Designing a minibinder against a C-type lysozyme inhibitor domain

The target was a C-type lysozyme inhibitor domain-containing protein from Pseudomonadota.

Target sequence: MKAFALALLVTSISCACSSTPPAQADRNVSFTCTNGESISVVFSPANGTAILVRNGENIELKQQPSGSGFMYSNGPNTIRGKGNDLTVEIGRMVPLQCSSE

Starting binder sequence: SIEDMIDEFFDRMLEEFQRRGWEGMWMKMMGEHPYFFPGRIKSLEEFERYMERFLREFRRRYGEEAAEEFRRELEEFMEFLRRALQ

The predicted pose of the binder on its target:
């Protein structure tokens, strides 16, 4: 059996000068919580941050390691979630359970 | 479910990356990958596409030998998933 590897290729034209994939754009996601509250989160994947927008306040959070789902925190304030689910922990408040559509 | 199996795989994979000192790469891939926001990876095809991208970045950072080892482990998990779906 003759194995003839002919990789003649690709003198291909390197028209694509930039090989870096585009950074992910910010994403603003709205959630409705079981207590009836509406909140939103602005995810900024390129910066590793998220902004929790609640009651007219913006709370900046930094990405934390997570195997599945996501987690962002600044110490006293944490959001975590998976899929359409979000849990919001602000200081000593009872955690908010929320979901998106 | 397949989503749960994939989630468990990623949870275990993060633990291994932390033990090997590769958390920085893990964090970069998480922050740049749309499959974790706002959804989940829901199918074998989505998982394959994401892991192909992950493996390309892994190979770039850690070399061909390490990448081949990781590829073999990934293929074993993929075969497990295929059998579980039958």
């Amino acid at each position: 059996m003759k194995a003839f590897a002919l990789a003649l290729l690709v003198t291909s034209i390197s028209c694509a000068c930039s090989s870096t994939p585009p950074a992910q754009a910010d994403r603003n996601v709205s959630f409705t919580c079981t207590n009836g509250e509406s909140i939103s989160v602005v995810f900024s994947p390129a910066n590793g941050t998220a902004i929790l927008v609640r009651n007219g306040e913006n709370i900046e959070l930094k990405q934390q390691p997570s195997g599945s789902g996501f987690m962002y925190s600044n110490g006293p304030n944490t959001i975590r979630g998976k899929g359409n689910d979000l849990t919001v922990e602000i200081g000593r408040m009872v955690p908010l359970q929320c979901s998106s559509e | 479910s397949i989503e749960d199996m994939i989630d468990e795989f990623f949870d275990r994979m993060l633990e291994e990356f932390q033990r090997r000192g590769w958390e920085g790469m893990w964090m970069k891939m998480m922050g740049e990958h749309p499959y974790f926001f706002p959804g989940r990876i829901k199918s074998l095809e989505e998982f394959e596409r994401y892991m192909e991208r992950f493996l390309r970045e892994f190979r770039r950072r850690y070399g061909e030998e390490a990448a081949e080892e990781f590829r073999r482990e990934l293929e074993e998990f993929m075969e497990f998933l295929r059998r579980a779906l039958q």

Every structure and every effect on binding described here was predicted by computation, and none was measured.

Our first design was Met27Asp/Met30Leu/Gly39Tyr/Arg40Tyr. In the starting binder's second helix, Met27 lay against the target's Gln63, Gln64 and Pro65, and Met30 against its Ser66. In the loop that follows, Gly39 grazed target Gly83, while Arg40 rested on Lys82 and Gly83. The combination was strongly disfavored by the calculation, which found no reliable placement for the binder. Putting a charge at a packing position may have been costly, but the four changes could not be judged separately.

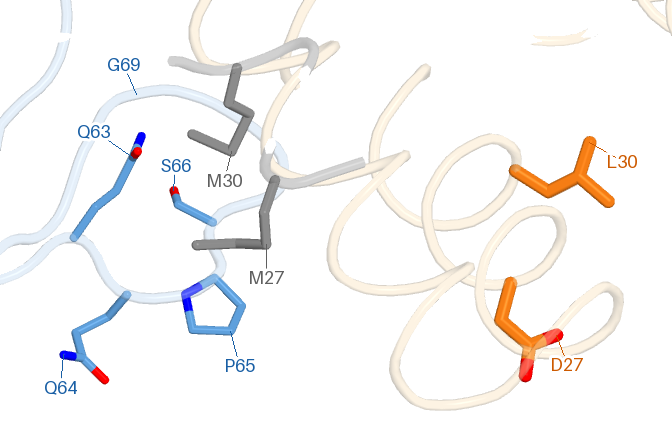
Met27Asp and Met30Leu overlaid on the earlier pose near target Gln63 to Ser66 and Gly69, with old side chains gray, new ones orange and target residues blue. These views use one predicted model apiece and draw its polar contacts as dashes; the text counts only contacts that most of the models share.

Back on the starting binder, we tried Gln18Arg, at a first-helix position that only brushed the target's Pro65. Computed binding went down. The arginine was just as marginal a contact, the binder shifted, and its Met30 left target Ser66. The added charge apparently found no partner.

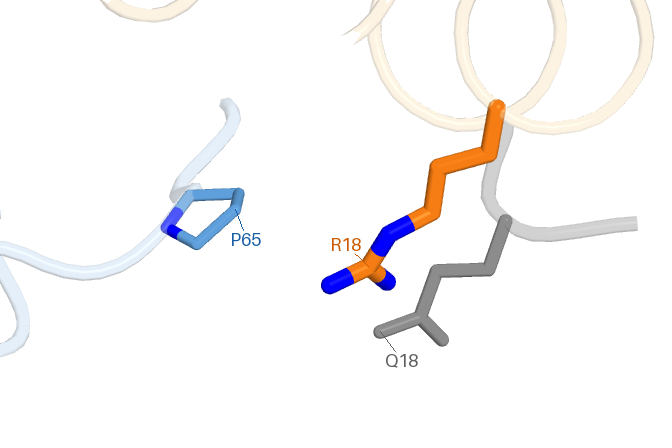
Gln18Arg beside target Pro65.

Next came Trp26Tyr in the second helix. The tryptophan hydrogen-bonded to the backbone of target Ser66 and lay against Gly67. This change was predicted to weaken binding. Tyrosine bonded to the Gly67 backbone instead, and the packing was gone. Glycine leaves the backbone exposed, and the broad indole probably covered it better while donating a hydrogen bond from a different position.

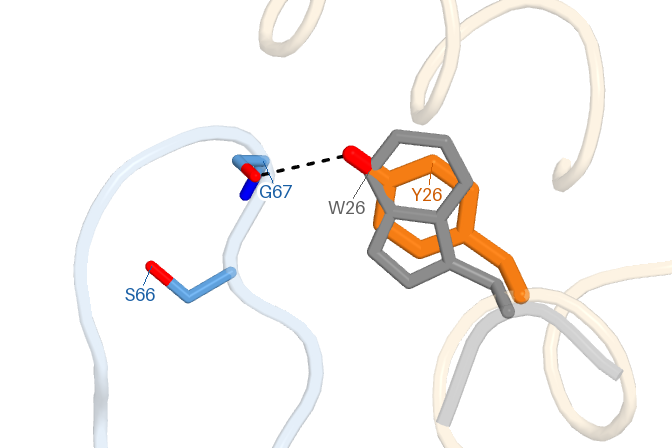
Trp26Tyr by target Ser66 and Gly67, with the old binder overlaid on the new pose.

Phe10Leu changed a first-helix residue that also rested on the target's Gly67. Computed binding was essentially unchanged, so we kept the starting binder. Leucine maintained the contact in a shifted pose, suggesting that an aliphatic side chain could do the ring's job.

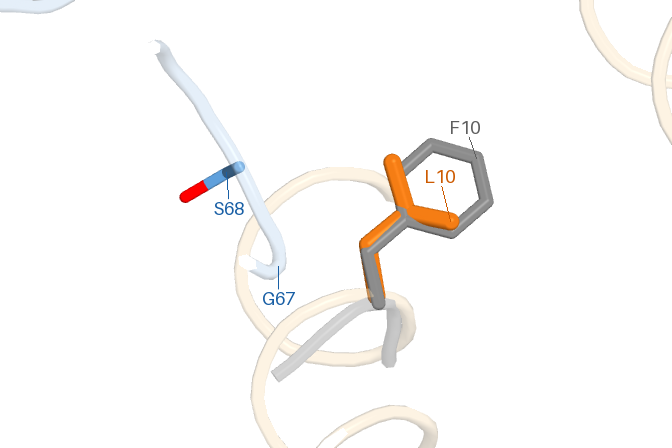
Phe10Leu with target Gly67 and Ser68.

Then we tested Asp11Asn/Met30Phe/Glu32Asp/Arg40Leu. The binder's Asp11, in the first helix, hydrogen-bonded to target Ser68 through both the serine's side chain and its backbone. Glu32, in the second helix, grazed target Gln24, while Met30 touched Ser66 and Arg40 touched Lys82 and Gly83. Computed binding fell sharply, and no dependable complex emerged. Asparagine is a weaker hydrogen-bond acceptor than aspartate, but any of the changes could have been responsible.

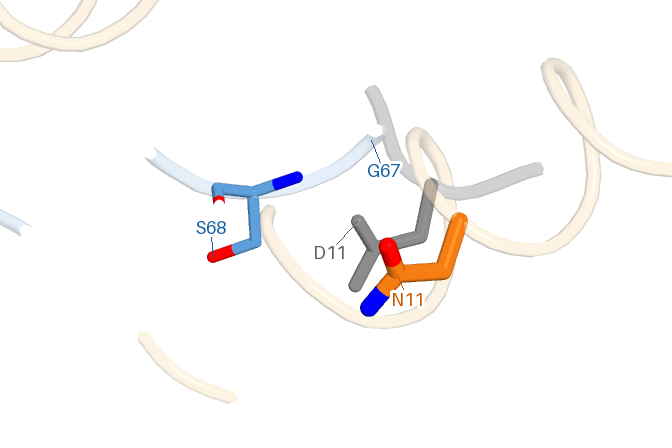
Asp11Asn with target Gly67 and Ser68.

Met27Val shortened the binder side chain that ran along target Gln63, Gln64 and Pro65. It was predicted to impair binding. Valine still touched Gln63 and Pro65, and its backbone gained a hydrogen bond to Gln63, but it no longer reached Gln64. The binder's Met30 also left Ser66. A short, branched residue probably covered this stretch less well than flexible methionine.

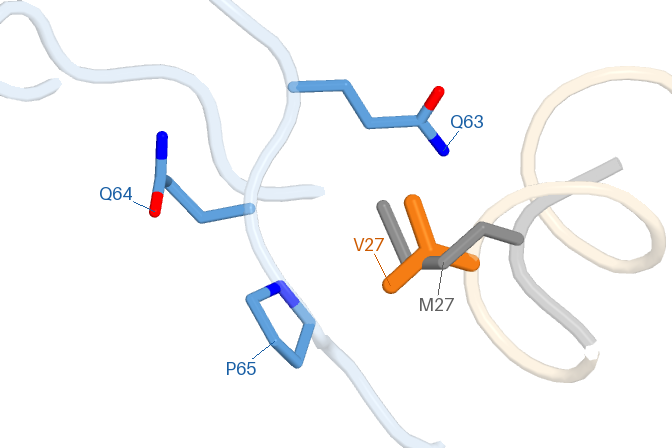
Met27Val along target Gln63, Gln64 and Pro65.

With Phe10Tyr, we added a hydroxyl to the ring lying on target Gly67. The calculation disfavored it. Tyrosine only skimmed Gly67 and Ser68. As the binder moved, its Asp7 and Met27 gained hydrogen bonds, but Asp11 lost its bond to the Ser68 side chain, and Met30 and Arg40 each lost packing. The polar tip may have been hard to accommodate so near the target's backbone.

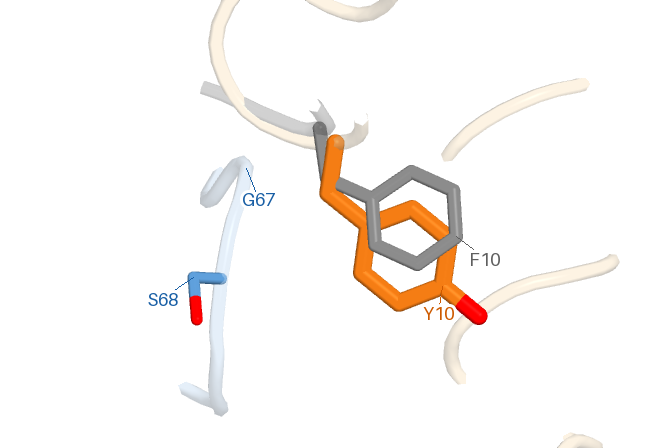
Phe10Tyr with target Gly67 and Ser68.

The next design was Trp22Phe/Phe36Pro/Pro38Glu/Glu57Arg. Trp22 in the second helix and Glu57 in the third had no lasting contact with the target. In the binder's loop, Phe36 lightly touched target Gly67, Gly69 and Phe70, and Pro38 brushed Arg27 and Gly83. Together, the changes were predicted to weaken binding. Pro36 settled on target Gly69 and Phe70, and Phe22 met target Leu8, while Glu38 and Arg57 held no contact. The binder's Arg40 left Gly83 and its Met30 left Ser66. Moving a proline may have reshaped the loop, though no single cause could be assigned.

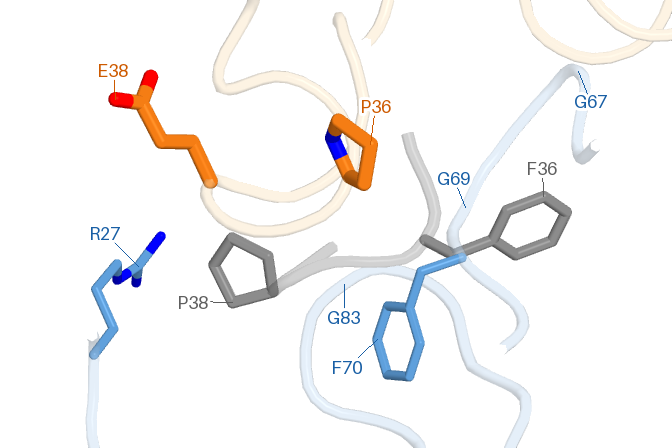
Phe36Pro and Pro38Glu near target Arg27, Gly67, Gly69, Phe70 and Gly83.

Phe37Gln replaced the loop residue that sat against the target's Phe43. Computed binding dropped steeply, and the binder had no trustworthy pose. A polar amide is a poor substitute for a ring against an aromatic surface, so this change probably removed a hydrophobic anchor.

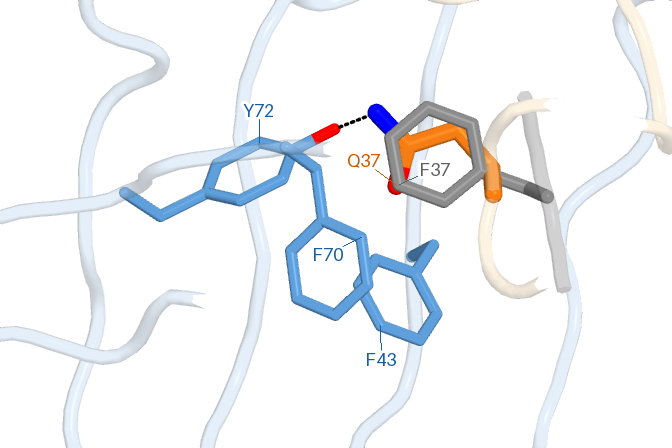
Phe37Gln near target Phe43, Phe70 and Tyr72.

We then made Arg40Leu alone, at the loop position resting on target Lys82 and Gly83. It was predicted to impair binding severely, again without a credible complex. This change could therefore have accounted for the earlier combination that contained it. Arginine offers a long chain for packing and a tip that can remain in water, and leucine may have lacked the reach or the polarity.

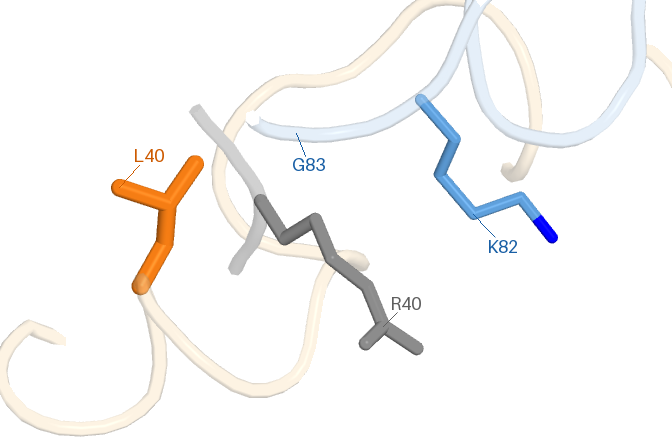
Arg40Leu overlaid on the earlier pose beside target Lys82 and Gly83.

Glu32Met altered the second-helix residue that grazed target Gln24. Computed binding declined. Methionine only brushed target Ala23, and in the shifted pose the binder's Asp11 lost its bonds to Ser68, although Asp7 gained one and Phe36 packed against target Phe70. This peripheral spot seemed to offer a hydrophobic chain little to bury against.

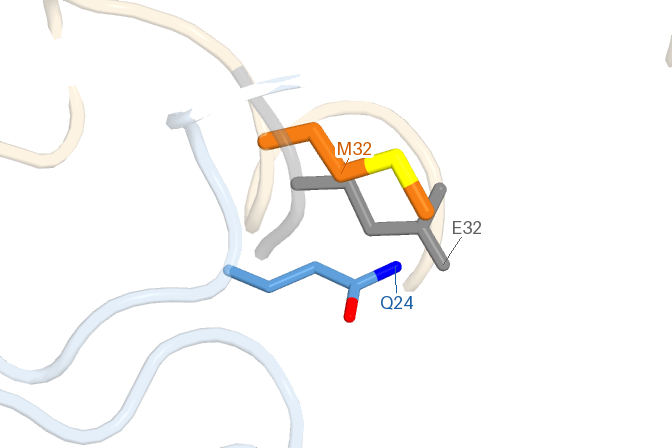
Glu32Met near target Gln24.

Phe10Ala cut the ring over target Gly67 down to a methyl group. The design was disfavored by the calculation. Alanine still touched Gly67 and also met Ser68, but the binder moved, and Asp11 and Met30 lost their target contacts as Asp7 and Met27 gained hydrogen bonds. Taken with leucine and tyrosine, this suggested that position 10 needed some nonpolar bulk.

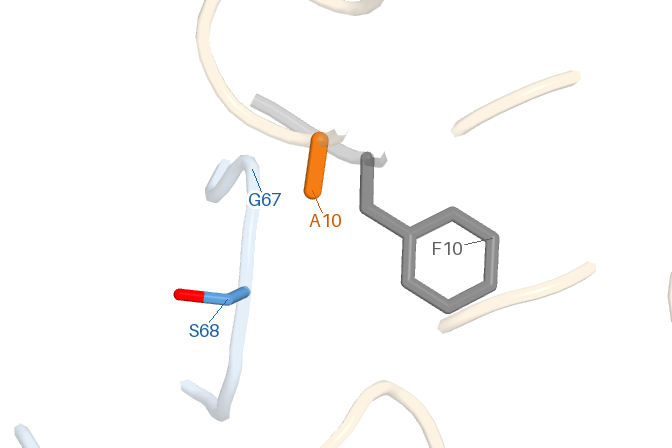
Phe10Ala with target Gly67 and Ser68.

We followed with Asp11Asn/Leu14His/Phe37Tyr/Gly39His. In the binder's first helix, Asp11 bonded to target Ser68, and Leu14 covered Pro65, Ser66 and Gly67. In its loop, Phe37 lay on target Phe43 and Gly39 skimmed Gly83. The calculation heavily disfavored this set and could not place the binder with confidence. Polar groups had entered two hydrophobic contacts and a glycine had gained bulk, all plausible but unseparated causes.

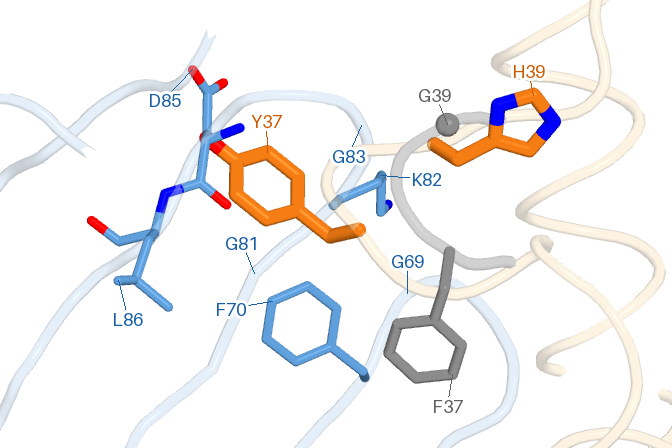
Phe37Tyr and Gly39His overlaid on the earlier pose near target Gly69, Phe70, Lys82 and Gly83.

Still working from the starting binder, we made Phe36Pro by itself, replacing the loop ring that brushed target Gly67, Gly69 and Phe70. It was predicted to improve binding, and this became the best design so far. The proline had no stable target contact. However, the binder's Pro34 now met target Pro45, its Tyr35 met Gly69 and its Phe10 reached Ser68, while Met30 left Ser66. Proline restricts the backbone, and it probably held the loop in a shape that presented its neighbors better. The earlier combination had hidden this benefit.

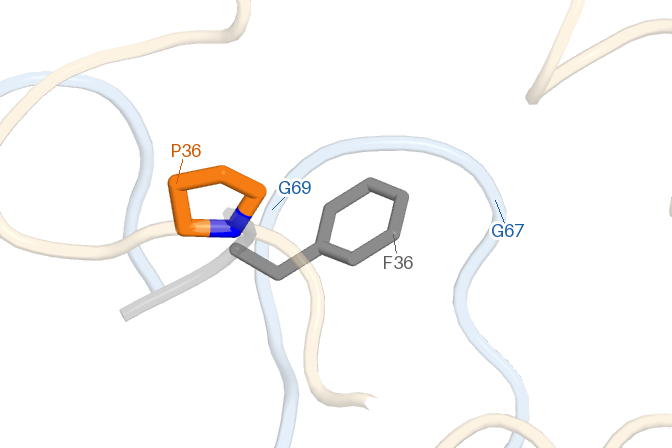
Phe36Pro near target Gly67 and Gly69.

On that new background, we tried Glu32Trp, where the glutamate still barely reached target Gln24. Computed binding went down. Tryptophan found the target's Pro21 and the binder's Asp7 gained packing on Lys82, but Tyr35 came off target Gly69, and Phe37 came off Phe31 and Lys82. The new peripheral contact seemed to come at the loop's expense. Neither hydrophobic replacement had matched glutamate here.

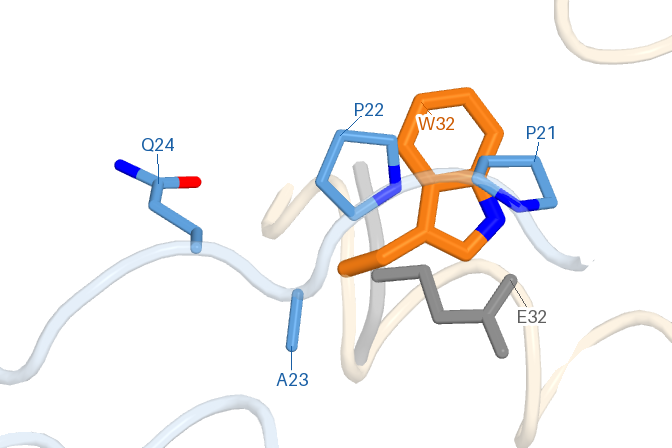
Glu32Trp near target Pro21 to Gln24, with the old binder overlaid on the new pose.

Leu14Phe, also made on the Pro36 design, enlarged the residue covering target Pro65, Ser66 and Gly67. It was predicted to weaken binding greatly. Phenylalanine touched the same residues, but the binder's Phe10 lost Gly67, and its Pro34 and Tyr35 lost their new contacts. The larger ring probably wedged the binder out of position.

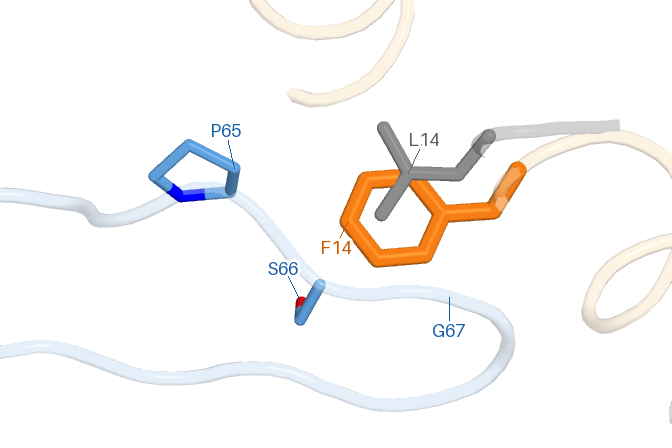
Leu14Phe against target Pro65, Ser66 and Gly67.

Next we added Phe10Met/Met29Phe/Arg61Ile/Glu69Lys to the Pro36 design. Phe10 lay on target Gly67 and Ser68, whereas the other positions, in the second, third and fourth helices, had no persistent target contact. Computed binding went up, and we carried all four changes forward. Met10 stayed on Gly67, the other new residues remained off the interface, and the binder's Asp7 gained packing on target Lys82. Flexible methionine may have fitted more easily, but the distant changes could also have helped through the fold.

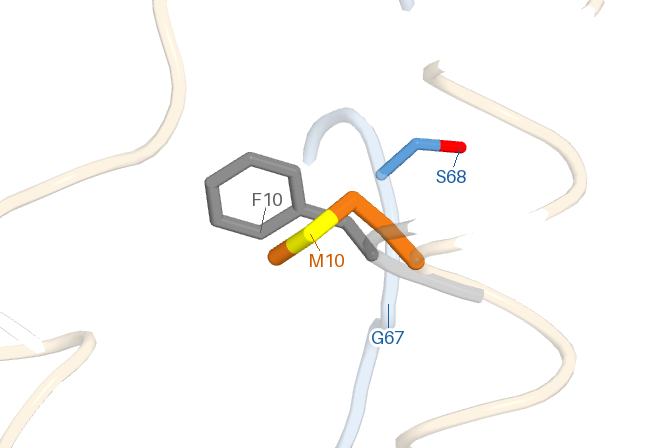
Phe10Met with target Gly67 and Ser68.

To this design we added Lys42Gln, at a loop position with no lasting target contact. The change was favored by the calculation and gave the best design so far. Glutamine made no stable contact either, but the pose shifted. The binder's Asp7 took over hydrogen bonding to target Ser68 from Asp11, the Met27 backbone bonded to Gln63, and Glu32 settled against Gln24. Similar hydrogen-bond exchanges had appeared in disfavored designs, so the contacts did not fully explain the gain.

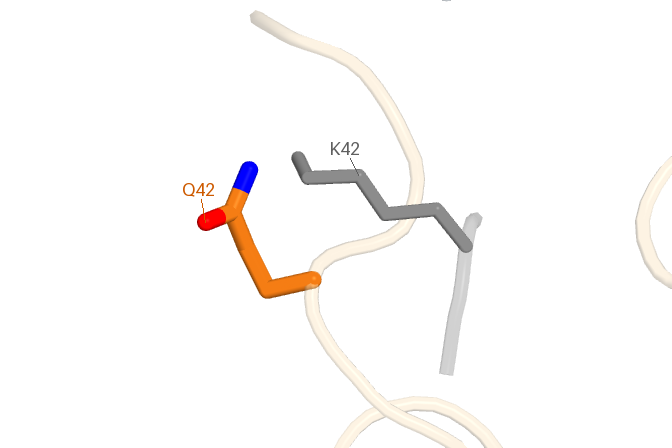
Lys42Gln, with the old binder overlaid on the new pose and no target residue near enough to draw.

Pro36Asn was made on the Gln42 design. By now the proline rested on target Lys82 and shared a backbone hydrogen bond with Gly83. Computed binding fell a long way. Asparagine only grazed target Gly69, the binder's Phe37 lost Val29, and its Glu32 lost Gln24. As with the original phenylalanine, a residue without proline's constraint seemed less able to hold the loop in place.

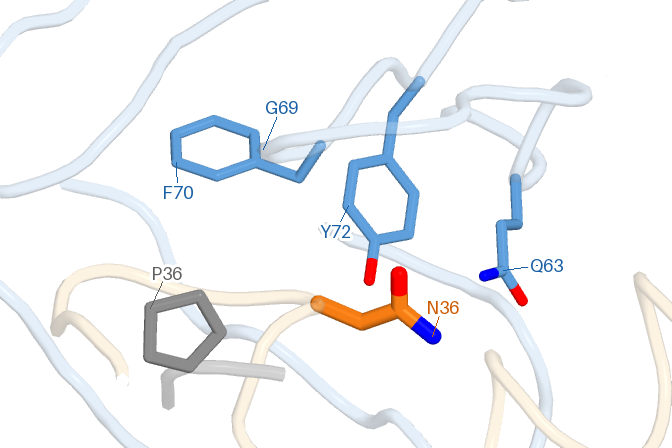
Pro36Asn near target Gln63, Gly69, Phe70 and Tyr72, with the old binder overlaid on the new pose.

The best design overall therefore carried Phe10Met/Met29Phe/Phe36Pro/Lys42Gln/Arg61Ile/Glu69Lys. It was predicted to bind far better than the starting binder, and its interface was modelled with confidence.

Final binder sequence: SIEDMIDEFMDRMLEEFQRRGWEGMWMKFMGEHPYPFPGRIQSLEEFERYMERFLREFRRIYGEEAAEKFRRELEEFMEFLRRALQ

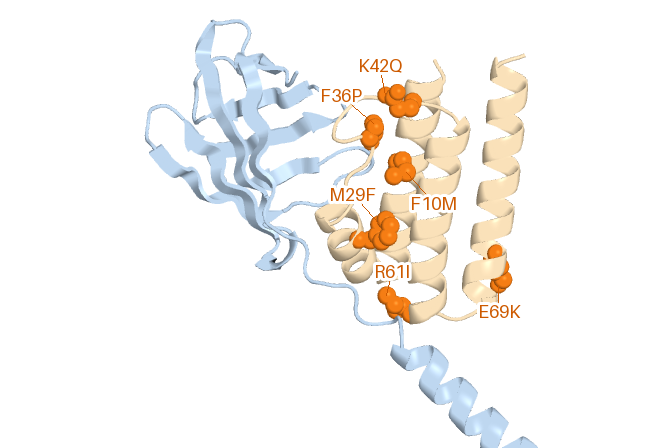
The final complex, with the target pale blue, the binder pale orange and side chains that differ from the start as orange spheres.

So what did this target want? Along its Gln63 to Ser68 stretch, the predictions favored closely fitted nonpolar side chains on the binder: methionine, leucine or phenylalanine at position 10, leucine at 14 and long, flexible methionine at 27. Trp26 supplied both a broad ring and a hydrogen bond to the target's backbone. Beside these, the binder's Asp7 bonded to target Ser68 and formed a salt bridge with Lys82, and its Glu23 lay against Pro65, although neither position was varied.

In the binder's loop, the predictions favored rigid proline at 36 and an aromatic anchor at 37, where phenylalanine ended up against target Val29, Phe43 and Phe70. Backbone hydrogen bonds joined Tyr35 to target Gly69, and Pro36 and Gly39 to target Gly83. Arginine was preferred to leucine at 40, and glutamine to lysine at 42, even though neither held a steady contact in the final complex.

The changes to avoid, by these predictions, were a polar amide at binder position 37, loss of the proline at 36, extra bulk at 14, smaller side chains at 26 or 27, alanine or tyrosine at 10, arginine at 18, and hydrophobic replacements for Glu32 or Arg40.